The target is a lipocalin-like domain-containing protein from Actinomycetes.

Target sequence: MATVRVLRVDDHDEGDSMGSNAFSDFSGTYELAGSDKYEEYLEAIDADATSRAAASGQLKIKQEGDHYTLRTTTPTETTVSQFTLGQEYVETDDRDRRTQGIGRRDGNRIIMQLRRGAVEMTVVRTLDDETLTAVFHSGNVTATRNYRRLSDG

Starting minibinder: NPPPTSEADLRAQFEEYVRRLRAGDPDAYDHLADIARNAGDQSNGLKVPANPTDEDFERLFQKLLRGFRRSQ

All structures and binding effects here are model predictions, and experiments might show something different.

## Variant 1

With Lys47Glu and Ala50Gly, predicted affinity fell sharply. Binder Lys47, on the strand, had hydrogen-bonded to target Thr50 and packed against Thr79, while binder Ala50, in the following loop, had paired its backbone with target Thr76. The variant could not be placed reliably. Glutamate may be repelled by nearby target acids, and glycine may loosen the loop.

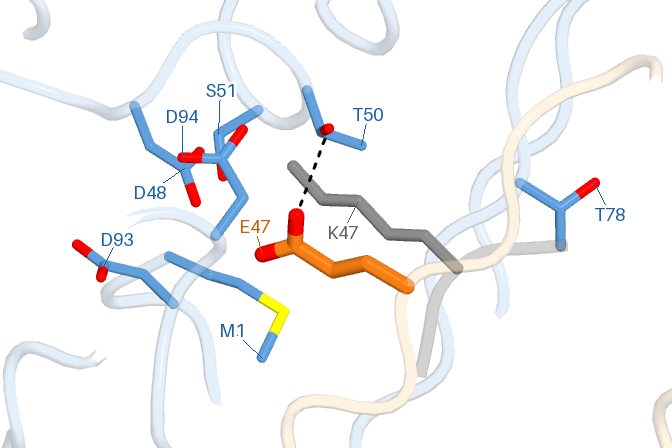
Lys47Glu near target Asp48, Thr50 and Asp94, with the old side chain gray, the new one orange and target residues blue. These views use one predicted model apiece and draw its polar contacts as dashes; only those that persist from model to model count as bonds in the text.

## Variant 2

Arg37Gln with Leu46Phe was predicted to impair binding. On the binder's second helix, Arg37 had rested against target His67, which glutamine only grazed. Phe46 added packing against target Val80, but binder Gly45 lost its backbone bond to that residue, suggesting that the ring disturbed the strand pairing.

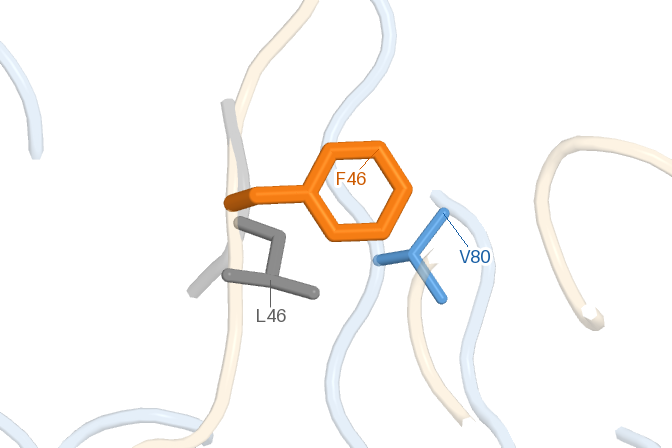
Leu46Phe beside target Val80.

## Variant 3

Arg37Tyr and Lys63Arg gave an expected weaker binder. Tyr37 packed against target Gln82 as well as His67, while position 63, on the third helix, lost its faint contact with target Thr92. These contacts do not clearly explain the decline.

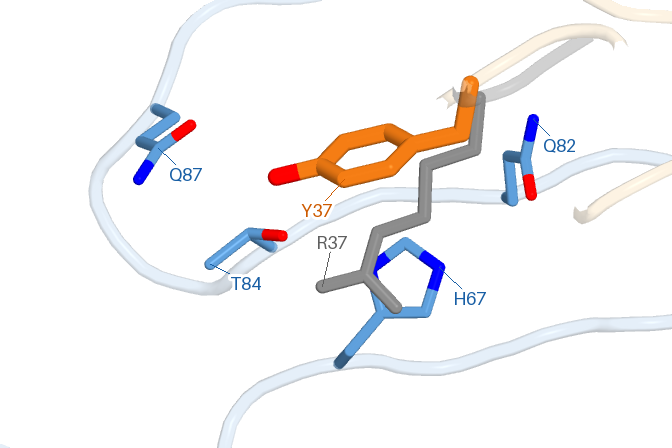
Arg37Tyr near target His67 and Gln82.

## Variant 4

Pro26Asp and Gly45Glu left predicted affinity about the same, so the parent was retained. Loop position 26 still just brushed target Arg71. On the strand, Glu45 traded glycine's backbone bonds with target Val80 and Ser81 for packing against Thr79, a gain perhaps also offset by repulsion from target Glu91.

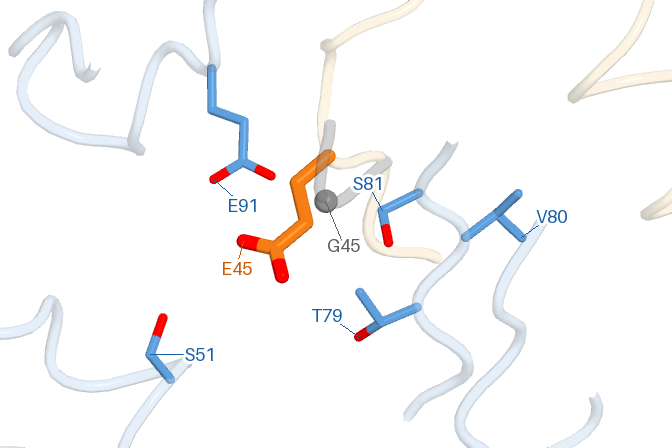
Gly45Glu near target Thr79, Val80, Ser81 and Glu91.

## Variant 5

The predicted effect of Gln42Asp and Gly45Arg was positive, and this variant became the parent. Loop residue Gln42 had only skimmed target Tyr89 and Val90, whereas aspartate formed a salt bridge with target Arg98. Arg45 gave up glycine's backbone bonds but formed a salt bridge with target Asp48, hydrogen-bonded to Ser51 and packed against Thr50 and Glu91. Complementary charge at either site may have helped.

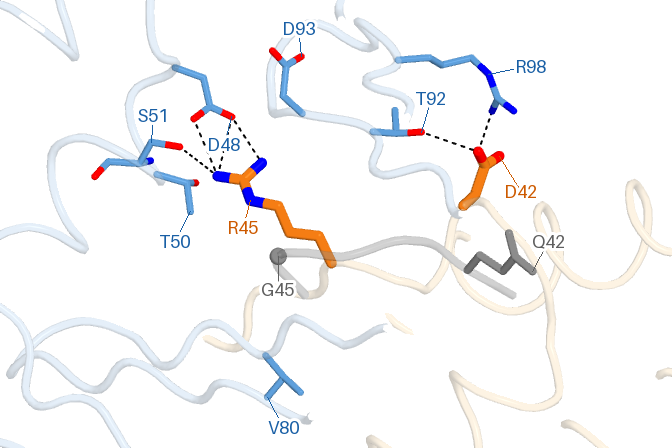
Gly45Arg and Gln42Asp with target Asp48, Thr50, Ser51 and Arg98.

## Variant 6

Predicted affinity fell with Arg37Gln and Asn44Met. Gln37 still reached target His67. Loop residue Asn44 had packed against target Tyr89 and hydrogen-bonded to the backbones of Gln82 and Val90, but methionine made only glancing contacts. Binder Asp42 also lost its salt bridge, so Asn44 may hold this loop in place.

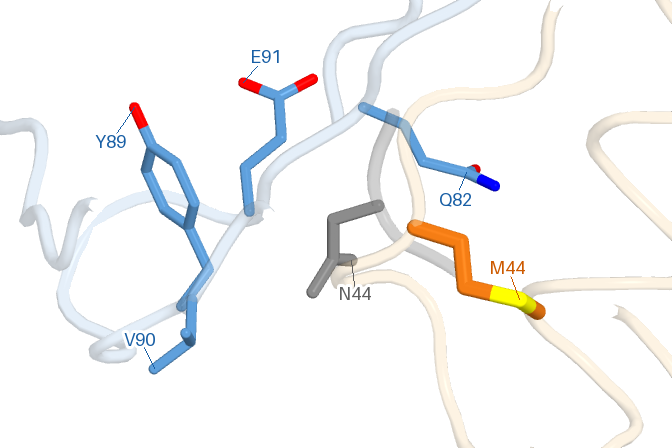
Asn44Met near target Gln82, Tyr89 and Val90.

## Variant 7

Ser43Asn, Arg45Tyr and Leu46Val were together predicted to improve binding, and all were carried forward in the new parent. Loop position 43 remained marginal to target Gln82. Tyr45 lost arginine's salt bridge and lay against target Thr79 and Glu91. Val46 kept the backbone bond to target Val80 and added packing there. Valine favors strand geometry, which may have steadied the pairing.

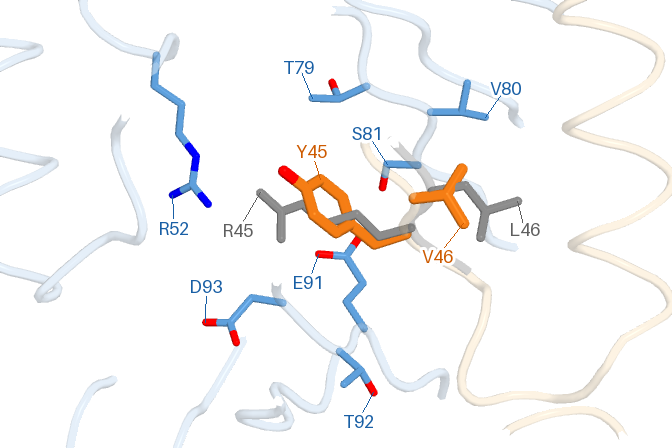
Arg45Tyr and Leu46Val beside target Thr79, Val80 and Glu91.

## Variant 8

Pro26Gln, Asn38Leu and Tyr45Arg made little difference to predicted binding, and the parent stayed. The Gln26 backbone gained a hydrogen bond to target Arg71, while helix position 38 remained out of steady contact. Arg45 packed against target Thr79 and Glu91 as tyrosine had, suggesting that either can serve here.

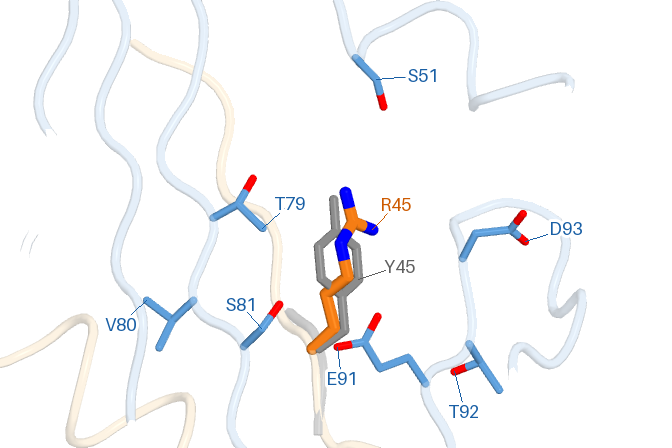
Tyr45Arg near target Thr79 and Glu91.

## Variant 9

Asn43His with Ala50Thr had a strongly negative predicted effect. His43, like asparagine, hardly met target Gln82. Thr50 kept alanine's contacts and added hydrogen bonds to the target backbone at Pro75, Thr76 and Glu77. Elsewhere, binder Asn44 lost its bond to target Val90. Burying a hydroxyl costs hydration, which new bonds may not repay.

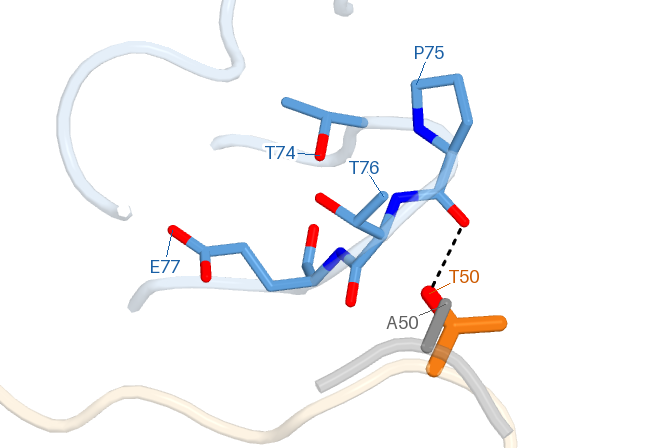
Ala50Thr beside target Pro75, Thr76 and Glu77.

## Variant 10

The variant with Pro26Met, Asp42Asn and Ala50Ser was expected to be a weaker binder. The Met26 backbone bonded to target Arg71, and Ser50 added bonds to the target backbone from Thr74 to Glu77. Neutral Asn42 exchanged the salt bridge with target Arg98 for bonds to the Glu88 and Val90 backbones. Binder Arg37 also lost its packing, and these losses may have outweighed the gains.

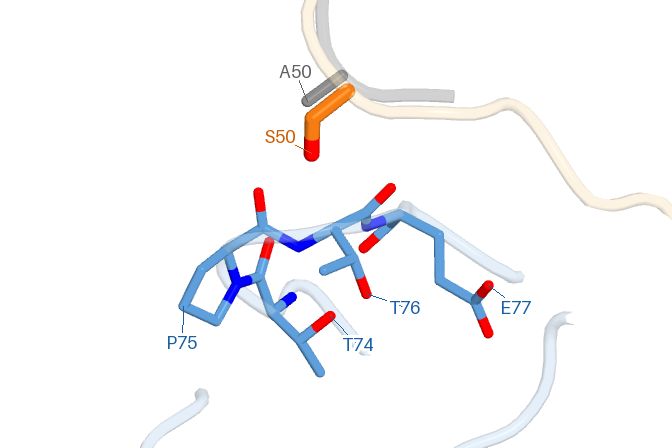
Ala50Ser beside target Thr74, Pro75, Thr76 and Glu77.

## Variant 11

Arg37Gln and Lys63Glu were predicted to impair binding severely. Gln37 kept its packing against target Gln82 but lost His67, and Glu63 no longer approached target Thr92. Such small contact changes hardly explain the drop, though removing positive charge may matter against this acidic target.

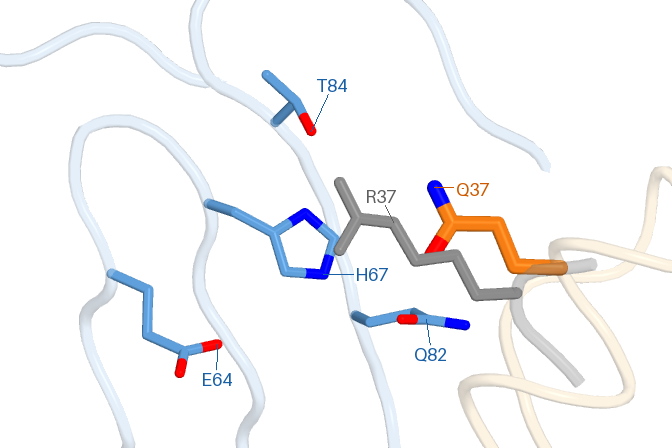
Arg37Gln near target Glu64, His67 and Gln82.

## Variant 12

With Asp30Gln, Arg37Ser and Arg70Glu, predicted affinity fell steeply. On the second helix, Gln30 replaced aspartate's faint contacts with packing against target Lys62 and Thr69 and a hydrogen bond to Thr69. On the third, Glu70 removed a like-charge approach to target Arg98. Ser37, however, lost the packing against target His67 and Gln82, a plausible cost.

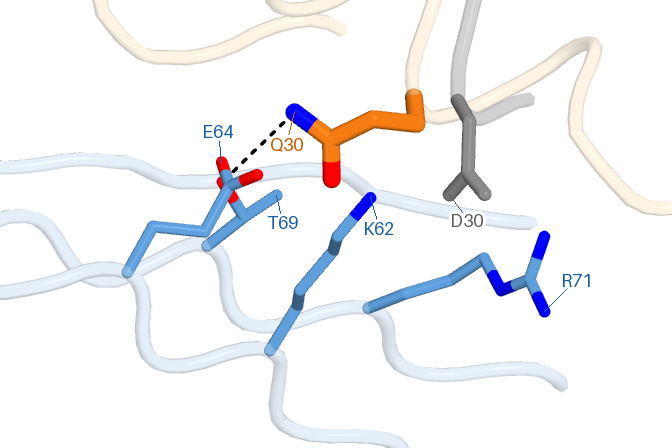
Asp30Gln near target Lys62, Thr69 and Arg71.

## Variant 13

Asp42Glu, Ala50Asn and Lys63Glu gave an expected much weaker binder. The longer Glu42 lost the salt bridge to target Arg98 despite keeping the charge. Asn50 added bonds to target Thr74, Pro75 and Thr78, and Glu63 made no lasting contact. The whole binder shifted, perhaps to accommodate the larger side chains.

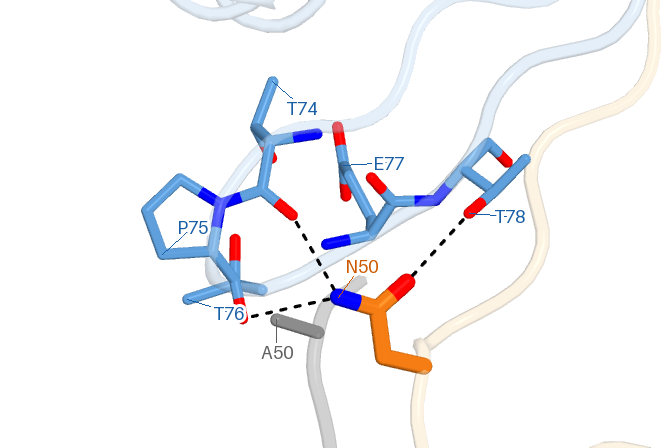
Ala50Asn beside target Thr74, Pro75, Thr76 and Thr78.

## Variant 14

The predicted effect of Tyr45Trp, Lys63Ser and Arg70Gln was strongly negative. Trp45 stayed against target Glu91 but swapped Thr79 for Ser81. Ser63 and Gln70 made no stable target contact. Relieving the apparent repulsion from target Arg98 did not rescue the variant, and the contacts leave the size of the loss unexplained.

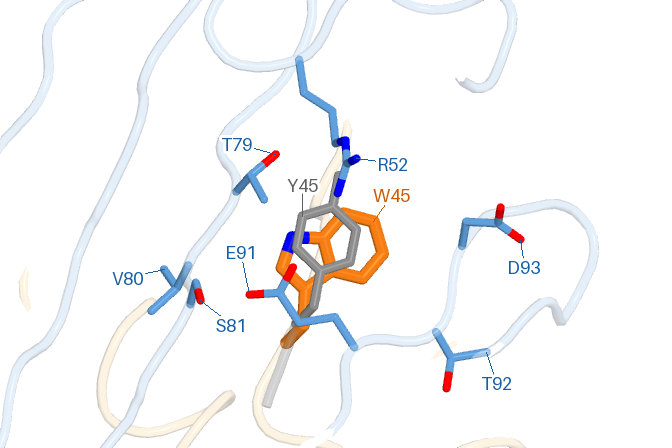
Tyr45Trp near target Thr79, Ser81 and Glu91.

## Variant 15

Asp30Tyr with Asn44Val was predicted to impair binding greatly. Tyr30 gained packing against target Thr69 and Arg71. Val44 paired its backbone with target Gln82 and Val90 and still met Tyr89, but lacked asparagine's side-chain bond to Val90. Losing that amide, or the negative charge near target Lys62 and Arg71, may have been costly.

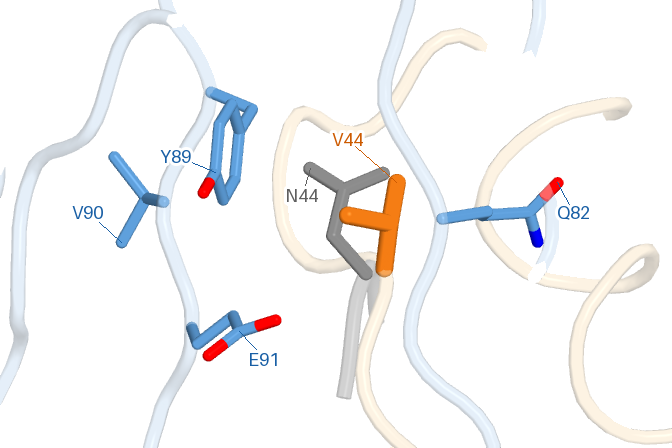
Asn44Val near target Gln82, Tyr89 and Val90.

## Variant 16

Predicted affinity fell with Arg37Thr and Tyr45Trp. Thr37 hydrogen-bonded to target Gln82 but no longer packed against His67, and binder Ala33 lost its backbone bond to Gln82. Trp45 extended tyrosine's contacts to target Ser81 and Asp93, which apparently did not compensate.

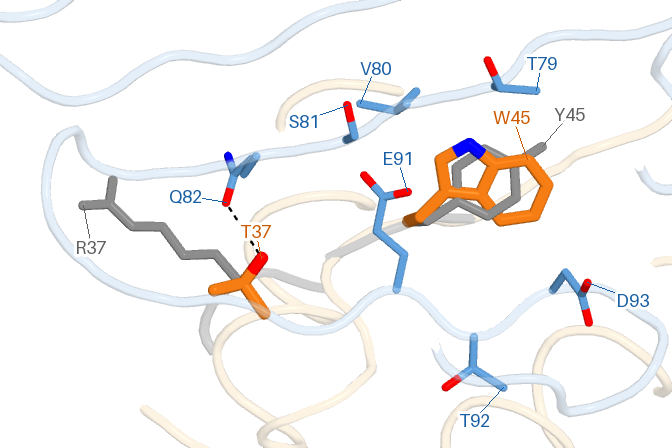
Tyr45Trp and Arg37Thr with target Thr79, Ser81, Gln82, Glu91 and Asp93.

## The resulting design

Variant 7 was the best overall, carrying Gln42Asp, Ser43Asn, Gly45Tyr and Leu46Val relative to the start. It had a confidently modelled interface and was expected to be a much stronger binder than the starting design.

Final sequence: NPPPTSEADLRAQFEEYVRRLRAGDPDAYDHLADIARNAGDDNNYVKVPANPTDEDFERLFQKLLRGFRRSQ

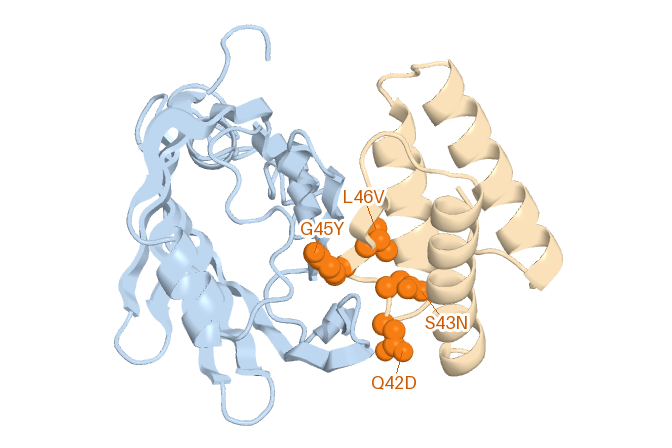
The final complex, with the target pale blue, the binder pale orange and side chains that differ from the start as orange spheres.

## What the target wants from a binder

The predictions favored backbone pairing along the target's strand edge, with binder Val46, Val48 and Ala50 meeting target Val80, Thr78 and Thr76. Side-chain preferences are inferences, because mutations always came in groups.

On the binder's strand, the predictions favored tyrosine or arginine at 45 over target Thr79 and Glu91, compact valine at 46, and lysine at 47, which ended up in salt bridges with target Asp48, Glu77 and Asp94. In the loops, they favored a short acid at 42 for target Arg98, asparagine at 44 for the target Val90 backbone, and small, nonpolar alanine at 50. On the second helix, binder Tyr29 packed against target Arg71 and Thr78, Ala33 bonded to Gln82, and arginine was preferred at 37 against His67 and Gln82.

Changes to avoid, according to the predictions, included tryptophan at 45, phenylalanine at 46, an acid at 47, and glycine or polar side chains at 50. Every variant replacing binder Asp30, Arg37, Asn44, Lys63 or Arg70 also had lower predicted affinity, even when it gained contacts or shed an apparent repulsion.